# Fitting a nanobody to a DUF3253 domain

How does a binder cover exposed nonpolar side chains when charged ones lie right beside them? That is the problem at this site on a DUF3253 domain-containing protein from a Rhodospirillaceae bacterium. Its helices present leucine and phenylalanine, which are favorable to bury, among acidic residues that are costly to take out of water.

Target sequence: MNDAVPKPPPPELDPIAQAILDFLCLQEPPADVKPIEVAKFVATKRARRAASPNLWRRYLPAVRQQGKFLARQGRILIIHRGQPADPNSVKGLVRYRLVETDAKVDA

Starting nanobody: EVQLVESGGGLVQPGGSLTLSCAASGSINSDYAVAWYRQAPGKKRELVAGIIRGGSTFYMDSVKGRFTISRDNAKNSVYLQMNSLRAEDTAVYYCTANNGRYYYNPRSYYWGQGTLVTVSS

Modelled complex:
Amino acid sequence: MNDAVPKPPPPELDPIAQAILDFLCLQEPPADVKPIEVAKFVATKRARRAASPNLWRRYLPAVRQQGKFLARQGRILIIHRGQPADPNSVKGLVRYRLVETDAKVDA
Amino acid sequence: EVQLVESGGGLVQPGGSLTLSCAASGSINSDYAVAWYRQAPGKKRELVAGIIRGGSTFYMDSVKGRFTISRDNAKNSVYLQMNSLRAEDTAVYYCTANNGRYYYNPRSYYWGQGTLVTVSS
């Protein structure tokens, strides 16, 4: 009976995690995106009027936390010095790259 | 499969306005991220504006306040309203769509053929 029903969608992501994925999806692949770029995107979304030039700083820690979460889930790669890095041990400047699936798109 | 067709490009004077339209032949619903890219002669394509899943918008810095992206899901269409046009906006403009419900997949990333916008006296 339930075998014919599509699997329900996964639980909602944290809004910052979703913003990382959404921003990466806008980019022409391949793209390695700085956490600062995501933080600025989030700041623009949240501002009802012209945001201060530094509002993104408030979001950067959450972006970094959610980037590691997504990398542990296999949804993105954390890139350090041009190479995929272990999200549990990486330090320093990083970028985010969307993990590309093979060509098949689920219905 | 989604096919995208841009229209509305043309010659316009600096300071003028132009509306680009992008009609999709396949269904593009709210799960799709949609965007406009542009490519000026001799330059790399660049992301101009986008709408992510959930409706939030992105604009490159040089077009903020002048360009507005919108979508009409009932008409399967995406629009780019361009105001206060400058010579630097001259480019071929491409509509894109990517199904954001599924993990990023290059085969679900669709491009139109482009429409030329020329801003010149």

Every structure and binding outcome here is computed, and none is measured. Residues are numbered sequentially along each chain, not by an antibody scheme. Each step edits the binder, starting from the best design so far.

In the starting model, the binder's second complementarity-determining loop (CDR2) covers target L26 and F41, its framework meets target E28, and its CDR3 runs past target P29, L98 and E100.

## CDR3 and the target's C-terminal stretch

Q: Is binding predicted to be tighter or looser after Y102→W and Y109→D?

A: Looser. In the starting CDR3, Y102 only grazes target D106, while Y109 rests on target P29. The variant has no reliable modelled pose. Trading a ring for a carboxylate beside proline may cost packing, but this step cannot separate the edits.

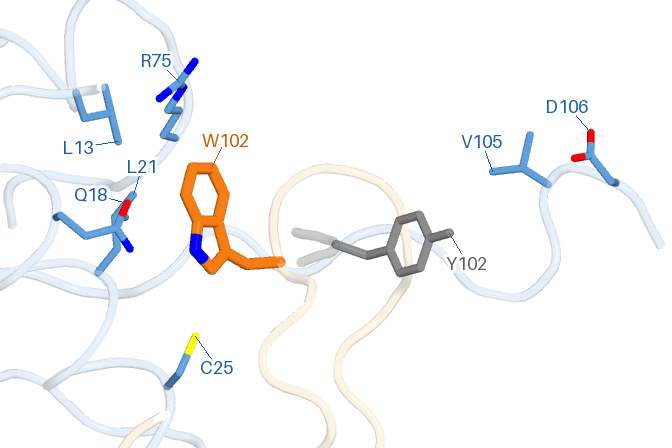
Y102→W is shown with target L13, Q18, R75 and D106, with the old side chain gray, the new one orange and target residues blue. Throughout, dashed lines are the polar contacts of just the one model drawn; the discussion ignores those that don't recur across predictions.

Q: Do P106→N and R107→L leave predicted binding increased, decreased or unchanged?

A: Decreased. In CDR3, P106 brushes target E100 and T101, and binder R107 has no lasting partner. Such sparse contacts explain little, and the variant cannot be placed with confidence. Losing proline's rigidity is one possible cause.

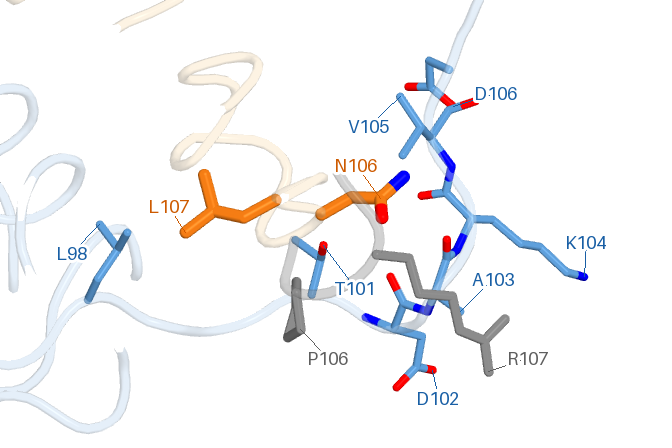
P106→N and R107→L are laid onto the earlier pose, with target L98, T101 and A103.

Q: Up, down or flat: computed binding after Y102→D?

A: Down. This CDR3 tyrosine lies at the edge of target D106, so an aspartate could meet repulsion, or the loop may miss the ring. With no dependable pose for the variant, both remain inferences.

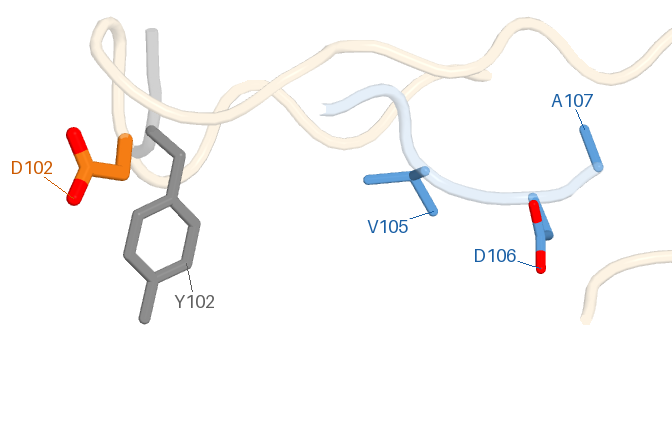
Y102→D appears with target V105, D106 and A107.

Q: What do I51→Y, N98→W and N105→H do to the binder's expected affinity?

A: They lower it, so the starting design stays in place. Beforehand, I51 in CDR2 skims target L26, N98 in CDR3 skims target C25, and binder N105 hydrogen-bonds to the backbone of target A103. The larger rings may crowd the interface or break that bond, but the variant's placement is too uncertain to tell.

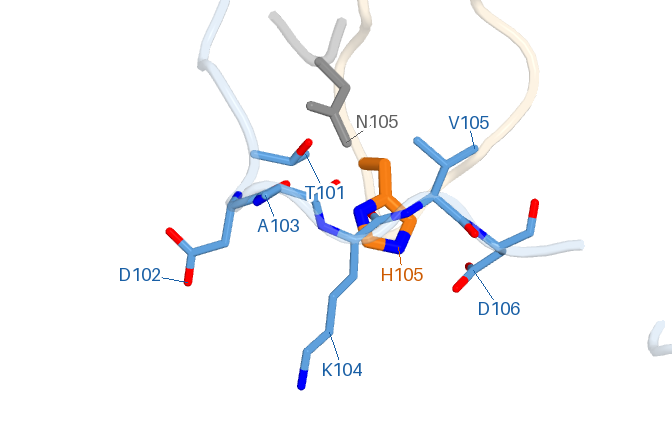
N105→H is laid onto the earlier pose, with target T101, D102, A103 and K104.

Q: Could you help me understand how N98→R and G100→S affect recognition of the target?

A: Predicted recognition improves, and both CDR3 edits are carried forward. Binder R98 packs against target C25 and forms a salt bridge with target E100, a suitable job for a long chain with a positive tip. Binder S100 lightly touches target C25, where glycine had no steady contact. The pose also shifts, bringing binder Y103 onto target L98. The salt bridge is a plausible contributor, though neither edit is tested alone.

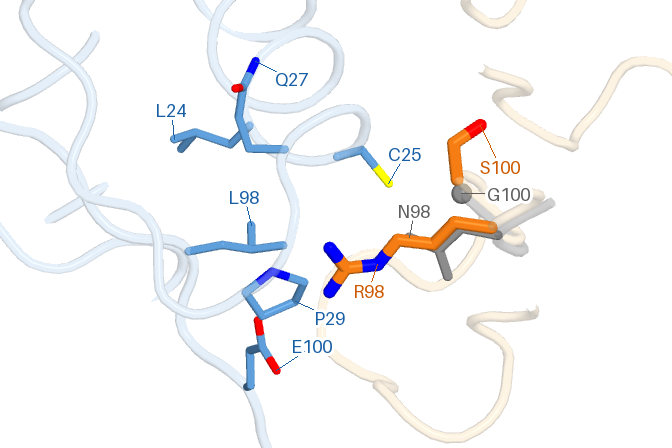
N98→R and G100→S are shown with target C25, P29, L98 and E100.

Q: Tighter or looser binding after Y104→N?

A: Neither, really, in the prediction, and the edit is not kept. This CDR3 position holds its backbone hydrogen bond to target T101 with either side chain. Asparagine adds a bond to the backbone of target V99, perhaps earning no more than it would from water.

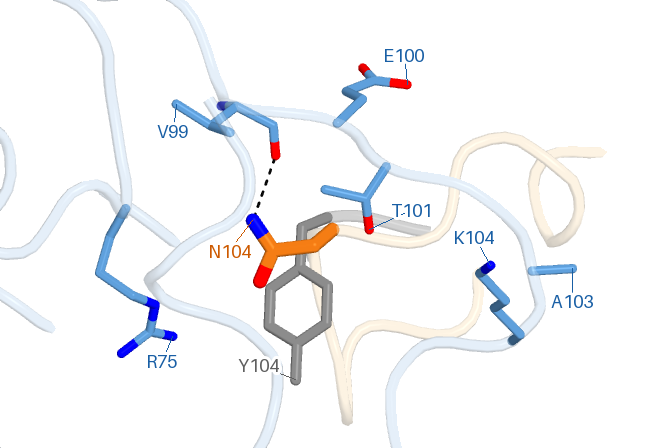
Y104→N appears with target V99, E100 and T101.

Q: How would you classify the effect of R98→D and Y103→L on binding: increased, decreased or unchanged?

A: Greatly decreased, by prediction. In CDR3, R98 pairs with target E100, while binder Y103 hydrogen-bonds to target Q18 and D22 and lies against target L21, C25 and L98. No trustworthy pose emerges for the variant. Aspartate would put a negative charge by a glutamate, and leucine has no hydroxyl to offer, so either edit could hurt.

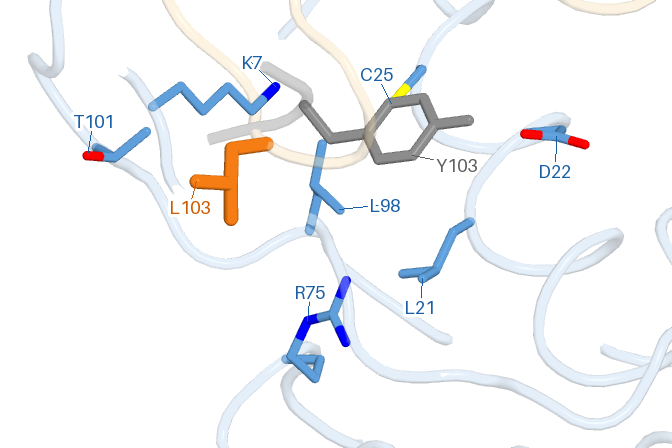
Y103→L is shown with target L21, D22, C25 and L98.

Q: Up, down or flat: modelled binding after R98→W, Y103→H and Y104→L?

A: Far down, with no settled pose. Tryptophan cannot replace the salt bridge to target E100, and histidine may be too short to reach target Q18 and D22 as tyrosine does. Binder Y104 bonds to target T101 through its backbone and tolerates asparagine, making it a less obvious suspect.

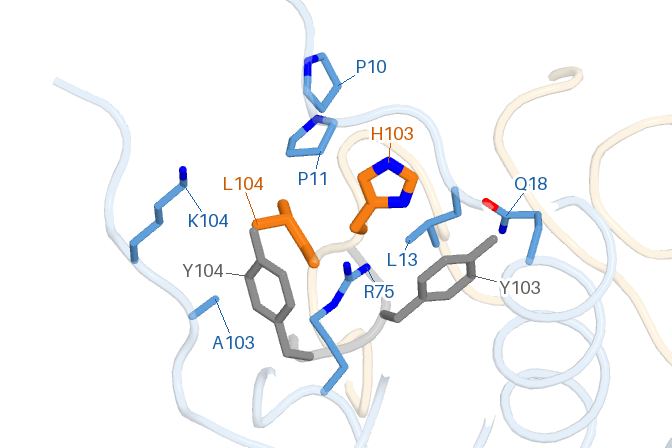
Y103→H and Y104→L are laid onto the earlier pose, with target P10, L13, Q18 and R75.

## CDR2 and the helical face

Q: What do I52→L, S56→D and Y109→K do to predicted affinity?

A: They lower it. In CDR2, I52 sits against target D22, L26 and F41, and S56 against target K45. In CDR3, Y109 covers target P29. Aspartate might seem a good match for that lysine, but the variant gives no reliable structure to support the pairing, and altered branching or the lost ring could outweigh it.

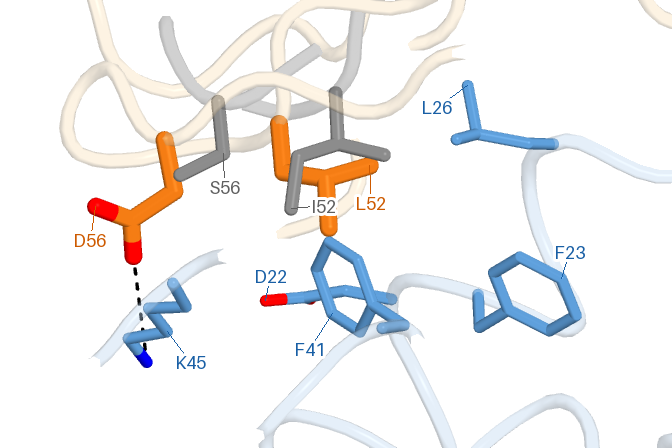
I52→L and S56→D appear with target D22, L26, F41 and K45.

Q: I wonder how I52→V affects recognition of the target?

A: Predicted recognition improves greatly, and this becomes the best design so far. Valine keeps isoleucine's partners, target D22, L26 and F41. Elsewhere, binder Y103 leaves target C25 and L98, and binder Y104 loses its backbone bond to target T101. The contacts do not explain the gain. Possibly a side chain with the same branching and one carbon fewer lets CDR2 seat more comfortably.

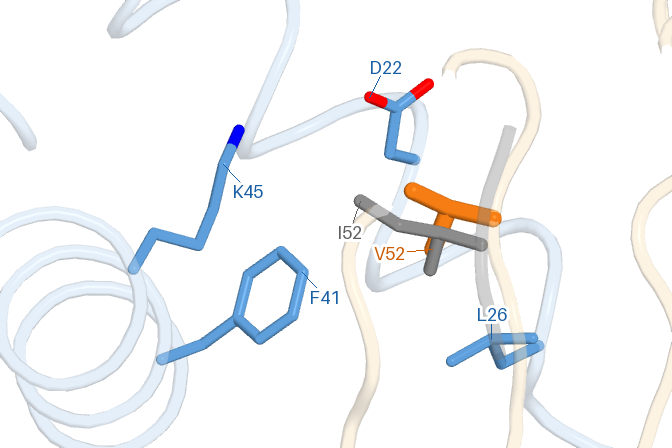
I52→V is shown with target D22, L26, F41 and K45.

Q: Tighter or looser binding after R53→K and F58→L?

A: Much looser, as modelled. In CDR2, R53 grazes target Q18 and D22, and lysine grazes only the latter. Binder L58 meets target F23, L26 and F41 just as phenylalanine does, while binder Y109 comes off target E28. Leucine may fit less well against the target's aromatic rings, although the lysine edit could share the blame.

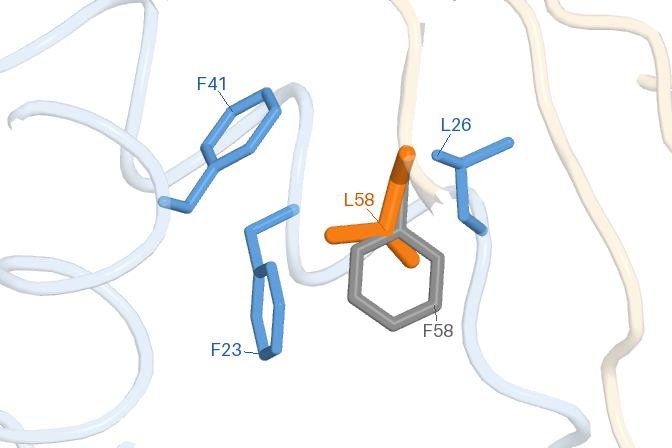
F58→L appears with target F23, L26 and F41.

## The loops around target Q18 and R75

Q: Is predicted binding increased, decreased or unchanged by R53→G, R101→Q and P106→E?

A: Increased, and all three are carried forward. The new residues touch little. G53 in CDR2 gives up arginine's faint contacts. In CDR3, Q101 brushes target Q18 where arginine had no steady partner, and E106 brushes target T101 where proline lay on target E100.

The pose shifts, however: binder A33 settles on target C25 and L26, and binder S100 gains a backbone hydrogen bond to target Q18. The benefit may come from this reseating, which cannot be assigned to any one edit.

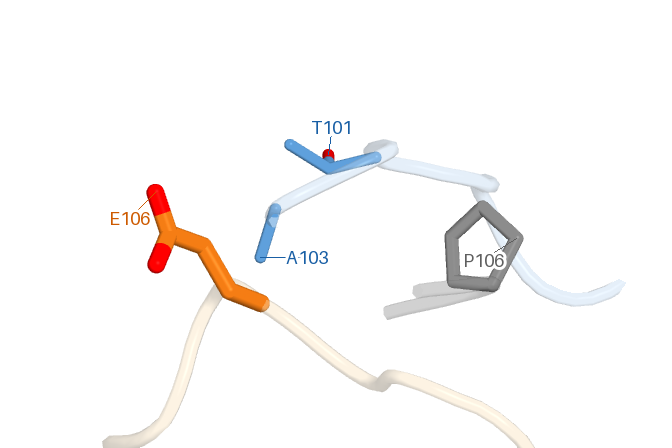
P106→E is shown with target T101 and A103, with the old binder laid onto the new pose.

Q: Up, down or flat: expected binding after Y102→F?

A: Flat, so tyrosine stays. By now this CDR3 ring nestles among target L13, L21, F69, L70 and R75, with backbone hydrogen bonds to target Q18 and R75. Phenylalanine preserves all of this and also reaches target P10 and Q73, suggesting that the hydroxyl matters little.

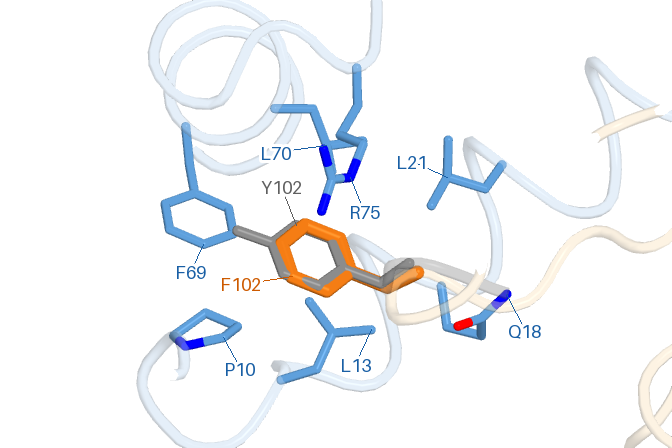
Y102→F appears with target L13, L21, F69, L70 and R75.

Q: What do T57→L and Y103→R do to computed affinity?

A: They lower it sharply. Y103 in CDR3 now lies on target P9 and P10, and arginine there puts a positive charge near target R75. In CDR2, T57 grazes target F41 and T44, and leucine only the former. As the pose moves, binder F58 gains target L26, but binder A33 loses target C25 and L26, and binder V52 loses target F41. Charge repulsion is a plausible trigger, though it is not isolated.

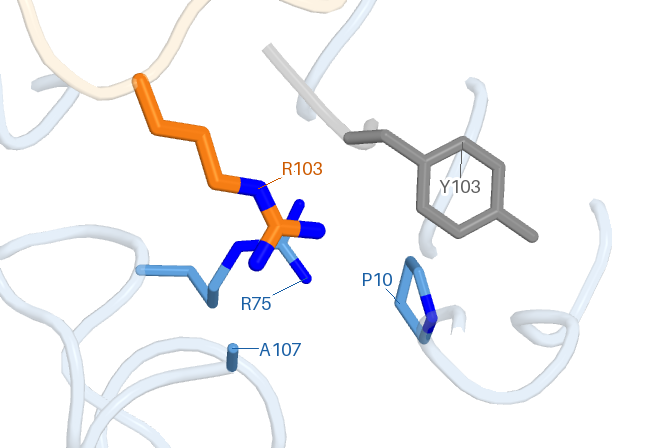
Y103→R is shown with target P10, R75 and A107, with the old binder laid onto the new pose.

Q: Can you explain what Y104→R and Y110→M mean for recognition of the target?

A: Predicted recognition suffers. In CDR3, Y104 only skims target D3, and neither Y110 nor the replacements hold a steady contact. Yet the binder shifts: its S100 and Y102 lose their backbone bonds to target Q18, and S100 stops packing against target D22. One or both tyrosines may help to shape the loop.

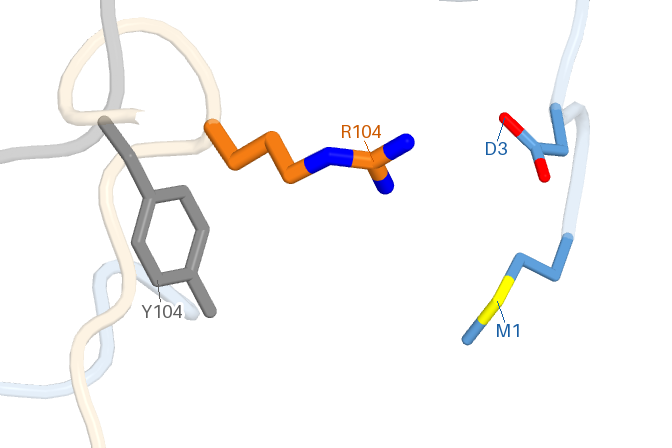
Y104→R appears with target M1 and D3.

## The patch around target L26

Q: Tighter or looser binding after V52→S?

A: Far looser, by prediction. Serine at this CDR2 position keeps target D22 but loses target L26 and F41. In the shifted pose, binder A33 and S56 also lose target L26 and F41 respectively, and binder S100 loses its bond to target Q18. New contacts from binder R98 to target Q27 and P29, and from binder Y102 to target P10, do not compensate. Serine is probably too small and polar for this patch.

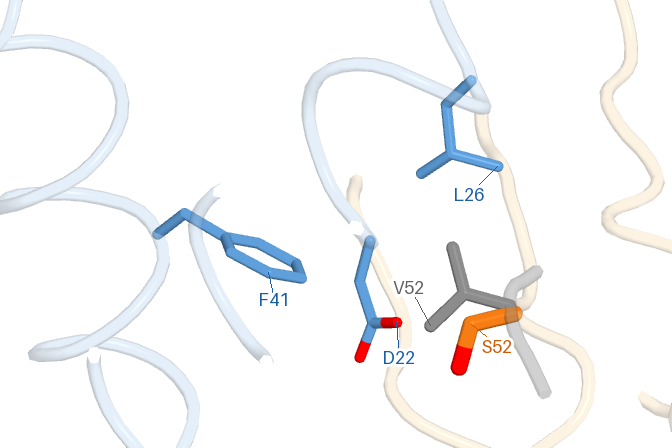
V52→S is shown with target D22, L26 and F41.

Q: Does A35→K leave modelled binding increased, decreased or unchanged?

A: Greatly decreased. A35 in CDR1 only just reaches target L26. The variant cannot be reliably positioned, but a long, charged side chain would probably be crowded and poorly solvated there. A light contact need not mean spare room.

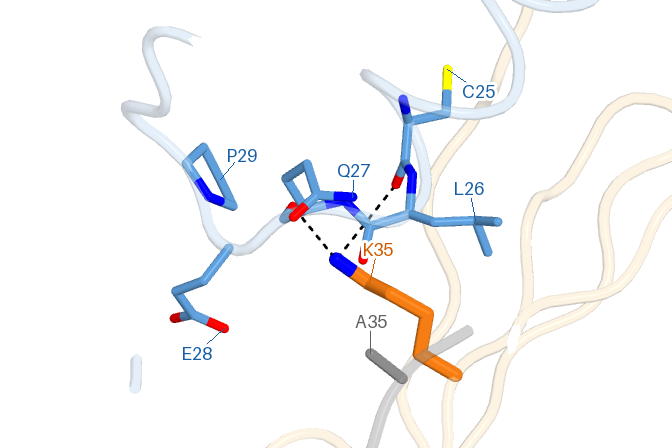
A35→K appears with target C25, L26, Q27 and E28.

Q: Up, down or flat: predicted binding after A35→L, F58→Y and S100→L?

A: Far down, and none is kept. Beforehand, binder A35 borders target L26, F58 rests on target F23 and F41, and S100 hydrogen-bonds to target Q18 and D22. Every edit adds bulk, and leucine lacks serine's hydroxyl for the aspartate. Without a credible new pose, the cause stays unresolved.

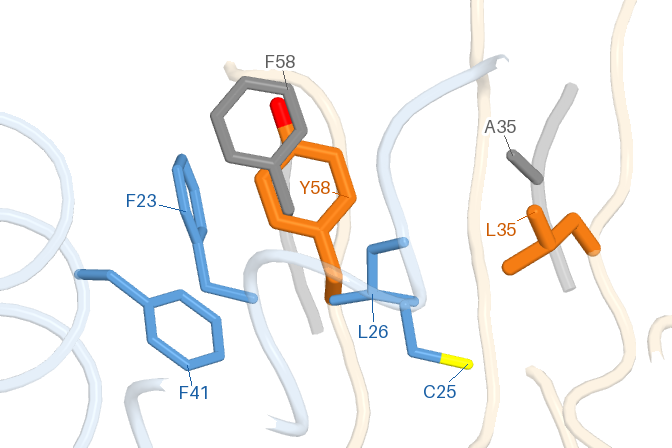
F58→Y and A35→L are shown with target F23, C25, L26 and F41.

## The whole interface

The best design overall carries I52→V, R53→G, N98→R, G100→S, R101→Q and P106→E. It is predicted to bind far better than the start, and its interface is modelled with confidence.

Final sequence: EVQLVESGGGLVQPGGSLTLSCAASGSINSDYAVAWYRQAPGKKRELVAGIVGGGSTFYMDSVKGRFTISRDNAKNSVYLQMNSLRAEDTAVYYCTARNSQYYYNERSYYWGQGTLVTVSS

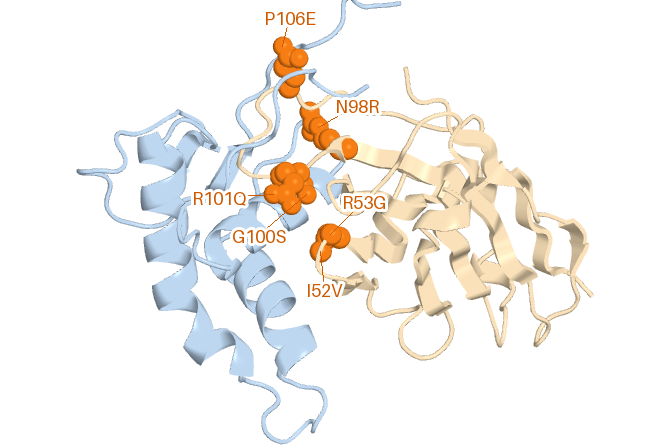
The final complex shows the target in pale blue and the binder in pale orange, with side chains that differ from the start as orange spheres.

On the helical face, the predictions favor closely fitted nonpolar side chains: binder A33 on target C25 and L26, V52 on target L26 and F41, and aromatic F58 on target F23 and F41. Binder position 52 has the clearest evidence, since valine far outperforms both isoleucine and serine.

Around that patch, they favor partners for the acids. Binder R98 offers a positive charge to target E100, and binder S100 a small hydroxyl side chain to target D22. Framework R45 pairs with target E28, which binder Y37, Y109 and W111 also flank, although no step tests the framework residues. In CDR3, tyrosine or phenylalanine at 102 suits the hollow by target L21, F69 and L70, while binder Y103 covers target P9 and P10.

The predictions disfavor lysine at binder position 35, serine at 52 and, in the starting pose, aspartate at 102. Combined edits also caution, less directly, against replacing binder F58, R98 or Y103, enlarging A35 or S100, or bringing positive charge near target R75. Even residues that hardly meet the target deserve care, because editing them can move the whole modelled interface.